The target is an HTH domain-containing protein from Fulvivirga.

Target sequence: MKSSKVIERIVQTDRLLQSGNIGNADDFAKQLDVSKRTVFNLLKMLKDDFGAPVIFDKRSKSYRYARKGSIVMDFVTEDNI

Starting antibody Fv, numbered sequentially along its heavy (H:) and light (L:) chains: VH: QVQLVQSGAEVKKPGSSVKVSCKASGGTLRINPISWVRQAPGQGLEWMGWIIRIGGTPNYAQKFQGRVIITADESSNTAYMELNSLKSEDTAVYYCAKAKFIIRFIDFDNPKLIFDIWGQGTMVTVSS VL: DIVLTQTPLSLPVSLGDQASISCRSSQSLLDSDGNTYLHWYLQKPGQSPKLLIYKVSNRYSGVPDRFSGSGSGTDFTLKISRVEAEDLGVYFCSQSLRGPSVTFGAGTKLELK

Backbone model:
């Protein structure tokens, strides 16, 4: 249950970052129905653990990806690359 | 064990459309992207495009831009490929395939796809 | 687009022979991460393609050790040390380094003499 909730939030945060027009951490917190602290933890995880190019764009005042892309994950598999 | 099962063979007339389905079992399409690859009789493999997740934006090979629509449905765990304005040269076997991933960000310009699971294929014949 | 050229297009063999298939890329497949994104697929008669070797030399799960891959940069080779009947089919090389799409070689048909 907890891991599926984290995956859900990763997917939702990834979608918001792809759009690039959501806003700051408060705006993400509202969209995700989580605390601002949780938003910063999600953004840090995406950036540090999953290699996502998360930036804050000062012109649009929004978090976004600096390059076009998406988070993906595999099913359970016997092989890891 | 992940399996991809495709819809059955189709015979179509030029100018019509075809929609091929690809149902996943042993996993979910929610964040595991599905690619579509075709093979004309006696020919090689040609990548057509992919959809990253259910509700997300598909990415198409330039050759098929404007004629192909790739979608996915979460409730049925099924991806779809629709090819419009069919011509005789669209006669081919159409495959769905998934790539191997560790959870990570994928750059759409450099996705590093390695296809480990393929559907059984769907023959689409376009003839008058 | 990156073009992959396979030779030969047809490779007649006897069972037990050694077989060698070449794939040449129009540009280097070496990435800045140190990996080379050249892969091999086998399509047996009447079946879908199956992953055989990824990133030049790594055998996928369940692939016998008589299959080996080698090469670097632009030149790659798949070898089968002792051809068995189950090895017959069409072999495709594939690149996934760059571009909006994955590309494949034209295929090499491994068939009995």
């Amino acid at each position: 249950m907890k891991s599926s909730k984290v995956i859900e939030r990763i997917v939702q945060t990834d979608r918001l970052l792809q759009s690039g027009n959501i806003g700051n951490a408060d705006d993400f917190a509202k969209q995700l129905d989580v605390s601002k602290r949780t938003v910063f933890n999600l953004l840090k995880m995406l950036k540090d653990d999953f290699g996502a190019p998360v930036i804050f764009d000062k012109r649009s005042k929004s978090y976004r990806y600096a390059r076009k892309g998406s988070i993906v994950m595999d099913f359970v598999t016997e092989d890891n690359i | 064990q992940v399996q991809l099962v495709q819809s059955g063979a189709e015979v179509k007339k030029p100018g019509s459309s075809v929609k091929v389905s690809c149902k996943a079992s042993g996993g979910t399409l929610r964040i595991n992207p599905i690619s579509w690859v075709r093979q004309a009789p006696g020919q090689g493999l040609e990548w057509m495009g992919w959809i990253i997740r259910i509700g997300g934006t598909p990415n198409y090979a330039q050759k098929f831009q404007g004629r192909v629509i790739i979608t996915a449905d979460e409730s049925s765990n099924t991806a779809y490929m629709e090819l419009n304005s069919l011509k005789s040269e669209d006669t081919a076997v159409y495959y769905c395939a998934k790539a191997k991933f560790i959870i990570r960000f994928i750059d759409f310009d450099n996705p590093k796809l390695i296809f480990d699971i393929w559907g059984q294929g769907t023959m689409v014949t376009v003839s008058s | 687009d990156i073009v992959l050229t396979q030779t030969p297009l047809s490779l007649p063999v006897s069972l037990g022979d050694q077989a060698s298939i070449s794939c040449r890329s129009s540009q280097s497949l070496l990435d800045s991460d140190g990996n080379t994104y050249l892969h091999w697929y086998l399509q047996k008669p009447g079946q879908s393609p199956k992953l055989l070797i990824y990133k030049v030399s790594n055998r996928y799960s369940g692939v016998p050790d008589r299959f080996s891959g080698s090469g670097s940069g632009t030149d790659f080779t798949l070898k089968i040390s002792r051809v068995e009947a189950e090895d017959l089919g069409v072999y495709f090389c594939s690149q996934s380094l760059r571009g909006p799409s994955v590309t494949f070689g034209a295929g090499t048909k491994l068939e009995l003499k």

All structures and binding outcomes here come from computation, and none has been measured in an experiment.

## Round 1: H:R104G

H:R104G, in CDR-H3, is predicted to bind worse than the starting design, which remains the baseline. H:Arg104 forms a backbone-to-backbone hydrogen bond with the target's Val72, and the glycine variant has no reliable pose. Glycine could make the same bond, but its flexibility may leave the loop less ready to pair with the target.

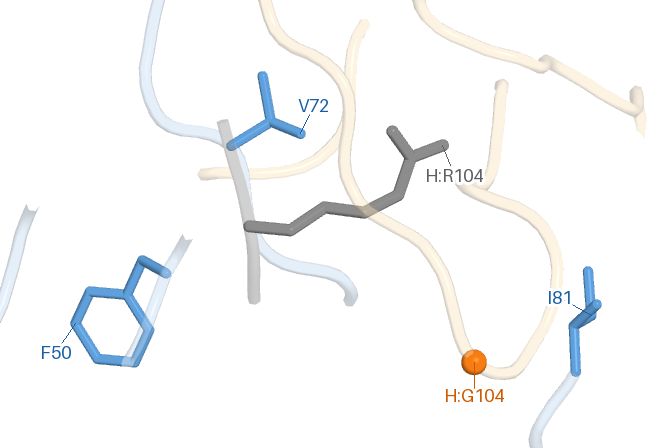
H:R104G is overlaid on the baseline pose near Phe50, Val72 and Ile81, with the old side chain gray, the new one orange and target residues blue. Here and below, any dashes link polar atoms that lie close in one sampled model; the text goes by what most predictions agree on, which may be fewer bonds.

## Round 2: H:G55K

Predicted binding is worse with H:G55K in CDR-H2, so the baseline stands. H:Gly55 has no consistent contact to lose, and the lysine variant cannot be placed with confidence. The contacts offer no explanation, though lysine may fit the loop's geometry less easily than glycine.

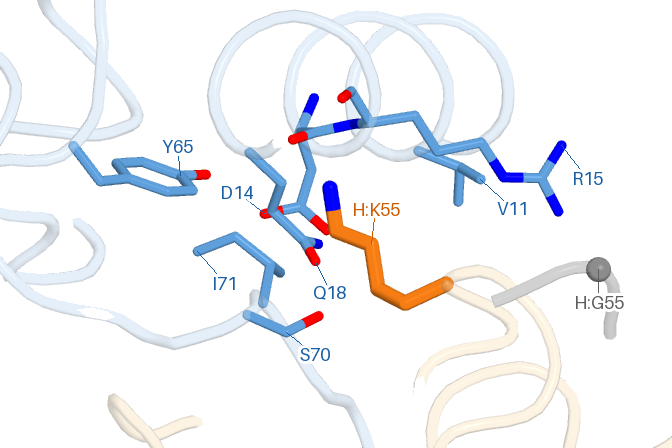
H:G55K is overlaid on the baseline pose near the target's Asp14, Arg15 and Gln18.

## Round 3: H:I103N, H:R104F, H:F108Y

Together, the CDR-H3 mutations H:I103N, H:R104F and H:F108Y are predicted to bind worse and are dropped. In the baseline, H:Ile103 rests against the target's Phe50, Ile71 and Met73, and H:Arg104 pairs its backbone with Val72. H:Phe108 pairs with Lys68 and lies along Lys68, Gly69 and Ser70. No dependable pose emerges, and the loss cannot be assigned to any one mutation.

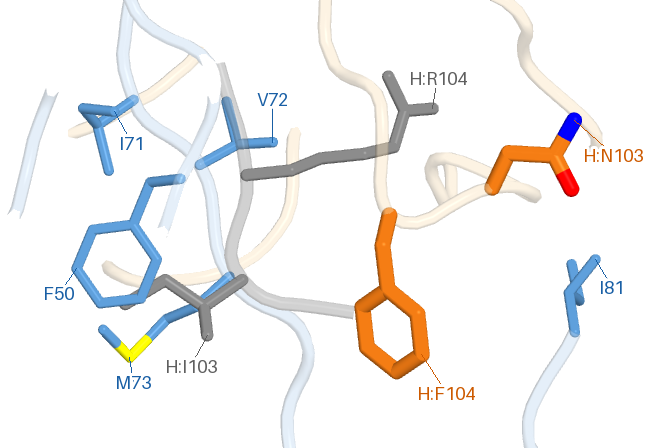
H:R104F and H:I103N are overlaid on the baseline pose beside the target's Phe50, Ile71, Val72 and Met73.

## Round 4: H:I31T, H:I102L, H:F108Y

Combining H:I31T in CDR-H1 with H:I102L and H:F108Y in CDR-H3 gives a design that is predicted to bind better, and it becomes the baseline. H:Thr31 gives up the isoleucine's contact with the target's Met73. H:Leu102 packs against Val76, whereas the isoleucine only grazed Val72. H:Tyr108 keeps the phenylalanine's backbone bond and packing while adding a hydrogen bond to Ser70, as suits a ring with a hydroxyl beside a small polar residue.

The pose also shifts. H:Lys100 reaches Val76, and H:Arg104 gains packing on Phe50 and a hydrogen bond to the Asp49 backbone. H:Val2 and H:Asn32 leave Phe75, and H:Asn32 loses its bond to the Met73 backbone. The benefit may come from this rearrangement as much as from any single side chain.

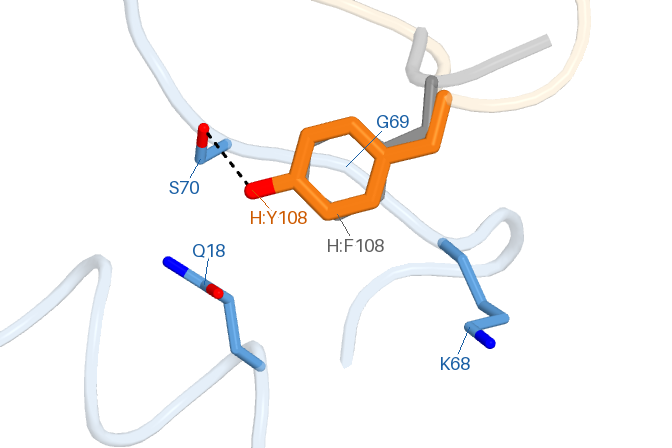
H:F108Y is shown with the target's Gln18, Lys68, Gly69 and Ser70.

## Round 5: H:G55K, H:I103N, H:R104F

The variant with H:G55K, H:I103N and H:R104F is predicted to bind far worse, has no trustworthy pose and is set aside. In the baseline, H:Gly55 makes no lasting contact and H:Ile103 now only brushes the target's Val72 and Phe75. H:Arg104 has the most to lose, since it packs on Phe50 and Phe75 and bonds to the backbones of Asp49 and Val72. A phenylalanine side chain cannot donate a hydrogen bond, which may contribute, but the mutations are not separated here.

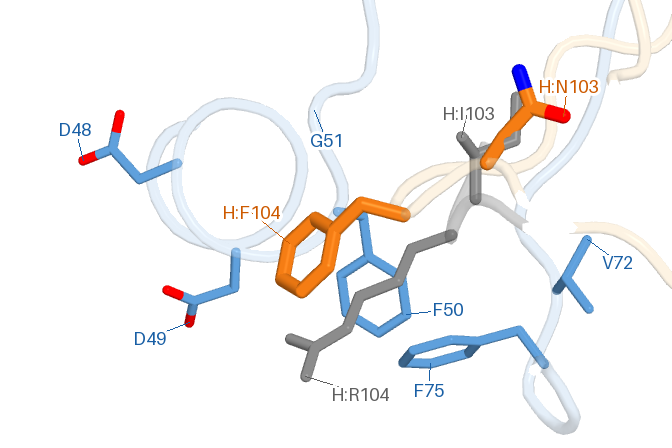
H:R104F and H:I103N are overlaid on the baseline pose near the target's Asp49, Phe50, Val72 and Phe75.

## Round 6: H:I103N

On its own, H:I103N is predicted to bind better and joins the baseline. The isoleucine had only glancing contact with the target's Val72 and Phe75, and the asparagine just skims Val72. H:Lys100 also loses its packing on Val76, so new contacts do not account for the gain. One possibility is that this position is largely exposed in the shifted pose, where a small polar side chain is more comfortable than a hydrophobic one.

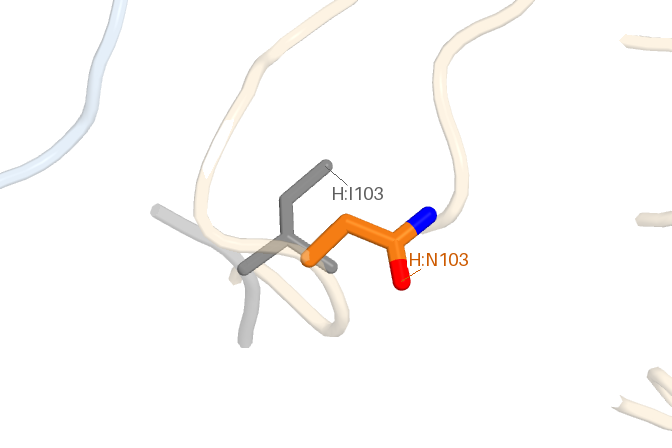
H:I103N is shown with no target residue close enough to draw.

## Round 7: H:F101R

With H:F101R in CDR-H3, the design is predicted to bind worse, and the baseline holds. H:Phe101 packs on the target's Val72. The arginine keeps that contact and adds Phe75, while H:Tyr108 gains packing on Ser70. The extra contact does not pay off, perhaps because a flexible, charged chain covers a nonpolar valine less well than a rigid ring.

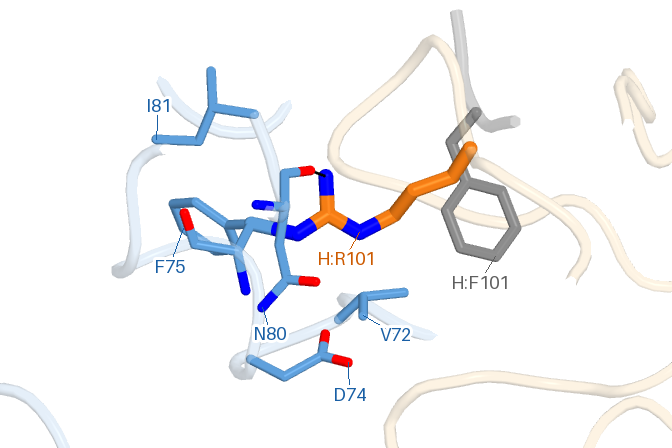
H:F101R is shown with the target's Val72, Asp74 and Phe75.

## Round 8: H:G55K, H:F101R, H:R104F

The set H:G55K, H:F101R and H:R104F is predicted to bind worse and is not kept. H:Lys55, like the glycine, has no stable contact. H:Arg101 replaces packing on the target's Val72 with a hydrogen bond to its backbone. H:Phe104 retains the arginine's Phe50 contact and Val72 backbone bond, and extends to Ile71 and Met73. H:Thr31 also picks up Val72 and Asp74, hydrogen bonding to the latter.

A ring can therefore fit at H:104 in the model, but these gains do not explain the outcome. H:G55K and H:F101R have each been unfavorable alone and could be responsible.

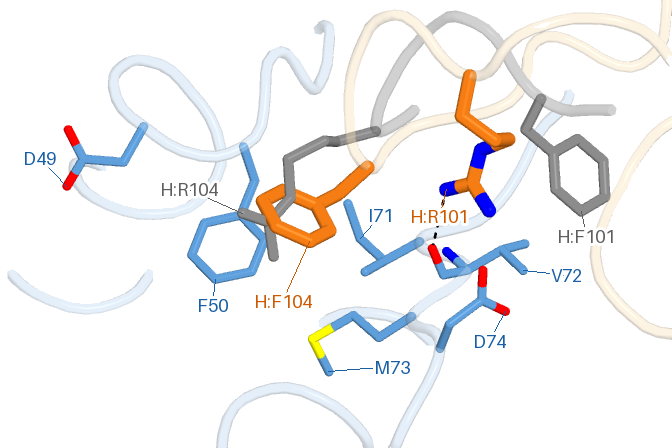
H:R104F and H:F101R are shown with the target's Phe50, Ile71, Val72, Met73 and Asp74.

## Round 9: H:K100L, H:F101R, H:R104F

Predicted binding is far worse for H:K100L, H:F101R and H:R104F, all in CDR-H3, and the baseline is unchanged. H:Lys100 has no persistent contact, while H:Phe101 and H:Arg104 engage the target's Val72 and H:Arg104 also meets Phe50. The variant yields no credible pose. It differs from round 8 at both H:55 and H:100, so the leucine cannot be singled out.

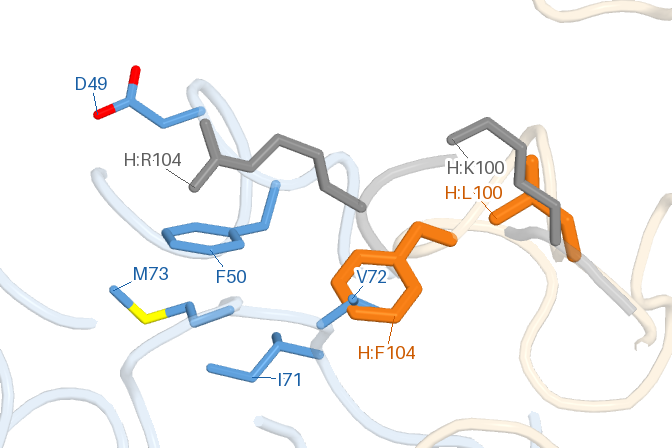
H:R104F and H:K100L are overlaid on the baseline pose near the target's Asp49, Phe50, Val72 and Met73.

## Round 10: L:S101P

L:S101P, in CDR-L3, is predicted to bind about the same and is not carried forward. Neither serine nor proline makes a steady contact with the target. The neutral result fits an interface built by the heavy chain.

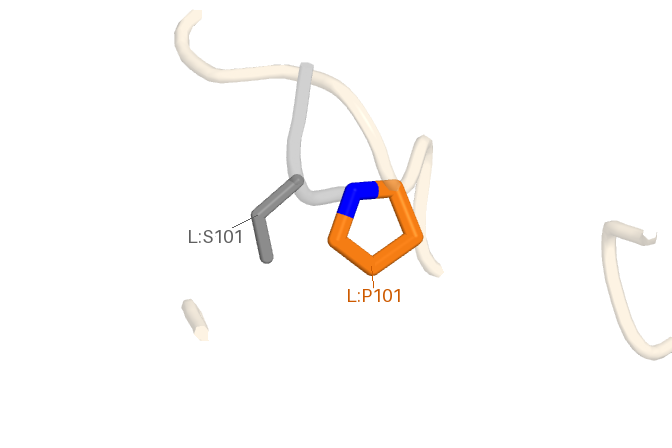
L:S101P is shown with no target residue near enough to draw.

## Round 11: H:F101R, H:R104Y, H:Y108F

Applied together, H:F101R, H:R104Y and H:Y108F are predicted to bind far worse, so the baseline stays. They replace the ring on the target's Val72, the arginine on Phe50 and the tyrosine that hydrogen bonds to Ser70. No reliable pose is found. Phenylalanine at H:108 supported a pose in the starting design, so the missing hydroxyl seems unlikely to be the whole cause.

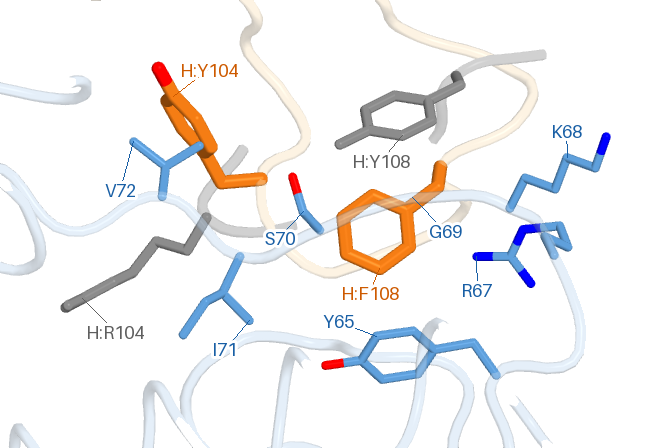
H:Y108F and H:R104Y are overlaid on the baseline pose along the target's Arg67 to Val72.

## Round 12: H:R53L

The CDR-H2 mutation H:R53L is predicted to bind worse and is discarded. In the starting design, H:Arg53 formed a salt bridge with the target's Asp14 and hydrogen bonds to Ser70 and the Ile71 backbone. In the current baseline it has no consistent contact, and neither does the leucine. Direct contacts thus leave the loss unexplained, although longer-range charge effects or loop shape could matter.

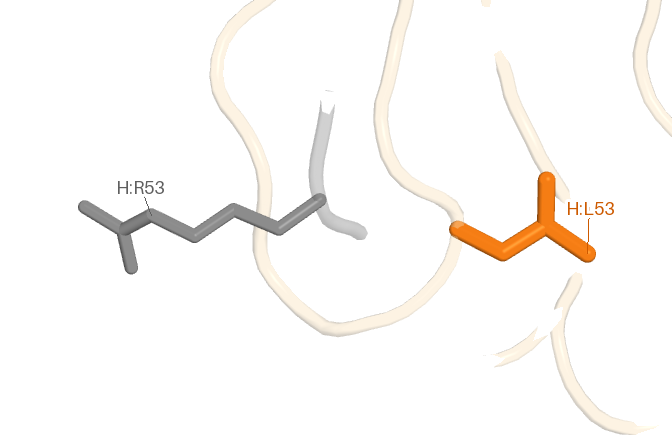
H:R53L is shown with the old binder overlaid on the new pose and no target residue within drawing range.

## Round 13: H:I106T

H:I106T in CDR-H3 is predicted to bind far worse, leaving the baseline in place. H:Ile106 pairs its backbone with the target's Ser70 and packs against Val72, and the threonine variant cannot be positioned reliably. Threonine keeps the branch at the beta carbon but is smaller and polar. This suggests that the isoleucine's hydrophobic bulk matters, perhaps by shielding the backbone pairing from water.

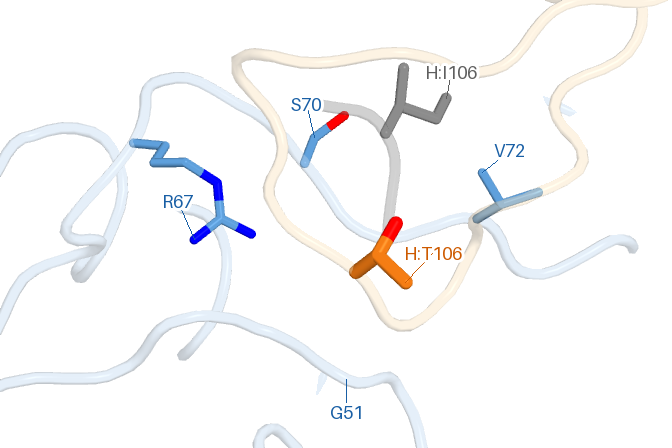
H:I106T is overlaid on the baseline pose near the target's Gly51, Arg67, Ser70 and Val72.

## Round 14: H:F101L, H:R104Y, H:D107P

A design carrying H:F101L, H:R104Y and H:D107P in CDR-H3 is predicted to bind far worse and is dropped. Besides changing two residues that engage the target's Val72, it removes H:Asp107, which packs against Arg67 and forms a salt bridge with it. Proline has no charge and restricts the backbone between the paired residues H:Ile106 and H:Tyr108. That is a plausible cost, but with no dependable pose and three mutations, its share is unknown.

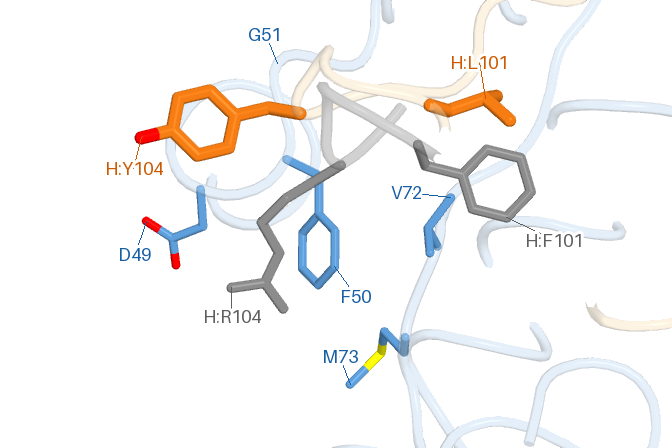
H:R104Y and H:F101L are overlaid on the baseline pose near the target's Asp49, Phe50, Val72 and Met73.

## Round 15: H:R30I, H:T31I, H:N103F

With H:R30I and H:T31I in CDR-H1 and H:N103F in CDR-H3, predicted binding is far worse, and the baseline is retained. H:Arg30 and H:Thr31 have no lasting contacts, and H:Asn103 only grazes the target's Val72, so lost contacts do not explain why the pose becomes uncertain. All three mutations make a peripheral polar position hydrophobic. The result is consistent with the preference seen in round 6, without isolating it.

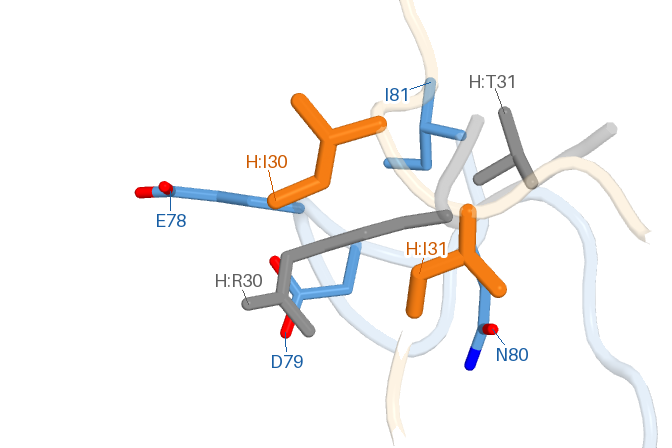
H:T31I and H:R30I are overlaid on the baseline pose near the target's Glu78, Asp79, Asn80 and Ile81.

## Round 16: H:R104H, H:I106L, H:Y108L

The combination of H:R104H, H:I106L and H:Y108L is predicted to bind far worse and is not adopted. The original residues pair their backbones with the target's Val72, Ser70 and Lys68, respectively, and the variant has no convincing pose. Histidine shortens the side chain at Phe50, leucine moves the branch point beside Val72, and H:108 loses its ring and hydroxyl. Backbone pairing may depend on these shapes, although no single mutation can be blamed.

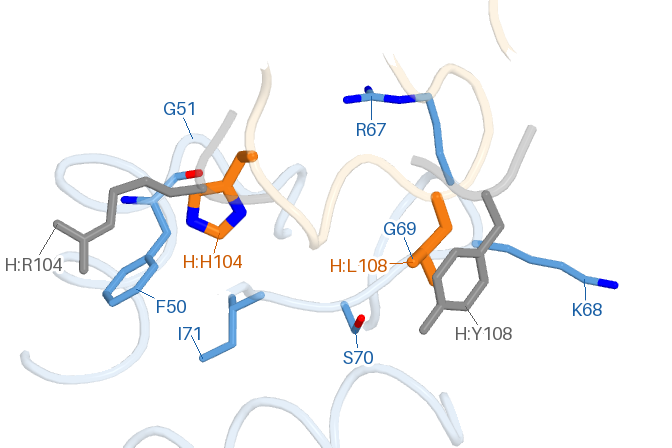
H:Y108L and H:R104H are overlaid on the baseline pose beside the target's Phe50, Lys68, Gly69 and Ser70.

## Round 17: H:R104Y

Taken alone, H:R104Y is predicted to bind far worse, and the baseline stands. H:Arg104 packs on the target's Phe50 and pairs with Val72, whereas the tyrosine variant has no reliable pose. This mutation could by itself account for the losses in rounds 11 and 14. Since glycine is also unfavorable and no design with phenylalanine or histidine here improves, arginine's mix of length, flexibility and charge appears to suit the site near Asp49 and Phe50.

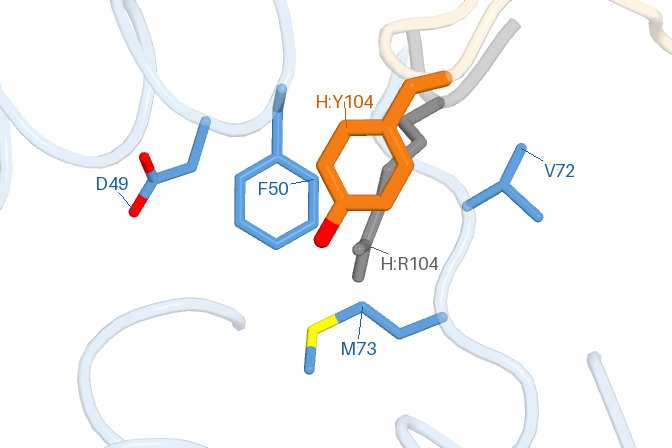
H:R104Y is overlaid on the baseline pose near the target's Asp49, Phe50, Val72 and Met73.

## The resulting design

The best design is the round 6 baseline, carrying H:I31T, H:I102L, H:I103N and H:F108Y. It is predicted to bind far better than the starting design, with moderate confidence in the modelled interface.

Final sequence: VH: QVQLVQSGAEVKKPGSSVKVSCKASGGTLRTNPISWVRQAPGQGLEWMGWIIRIGGTPNYAQKFQGRVIITADESSNTAYMELNSLKSEDTAVYYCAKAKFLNRFIDYDNPKLIFDIWGQGTMVTVSS VL: DIVLTQTPLSLPVSLGDQASISCRSSQSLLDSDGNTYLHWYLQKPGQSPKLLIYKVSNRYSGVPDRFSGSGSGTDFTLKISRVEAEDLGVYFCSQSLRGPSVTFGAGTKLELK

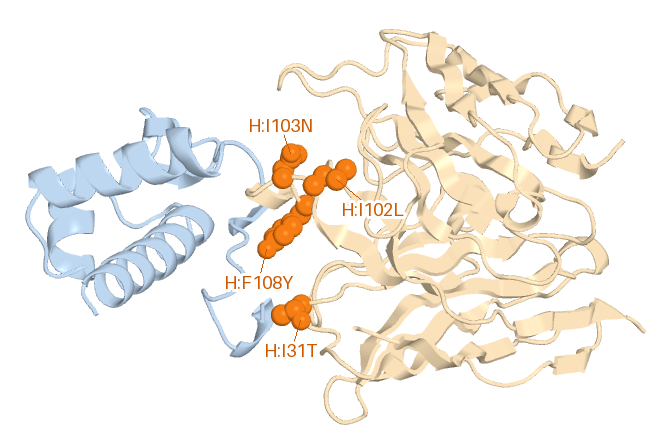
The final complex is shown with the target pale blue, the binder pale orange and the side chains that differ from the start as orange spheres.

## What the target wants

The predictions favor an extended CDR-H3 whose backbone pairs with the target's Lys68, Ser70 and Val72 through H:Tyr108, H:Ile106 and H:Arg104. H:Phe105 adds a backbone bond to Phe50 and lays its ring against Ala52, Pro53, Tyr65, Gly69, Ser70 and Ile71. It looks like the central anchor, although it is never mutated.

Around it, the models favor arginine at H:104 against Phe50, and hydrophobic cover for Val72 from H:Ile106 and H:Phe101. They also place an acidic residue at H:107 opposite Arg67 and a tyrosine at H:108 hydrogen bonding to Ser70, though neither is tested alone. At the edge, H:103 does better as asparagine than as isoleucine in the shifted pose.

The predictions argue against glycine or tyrosine at H:104, threonine at H:106 and arginine at H:101. They also favor leaving H:Arg53 and H:Gly55 alone, even though neither contacts the target steadily. Extra contacts are a poor guide here, and every variant that changes several of the final interface residues at once is predicted to bind worse.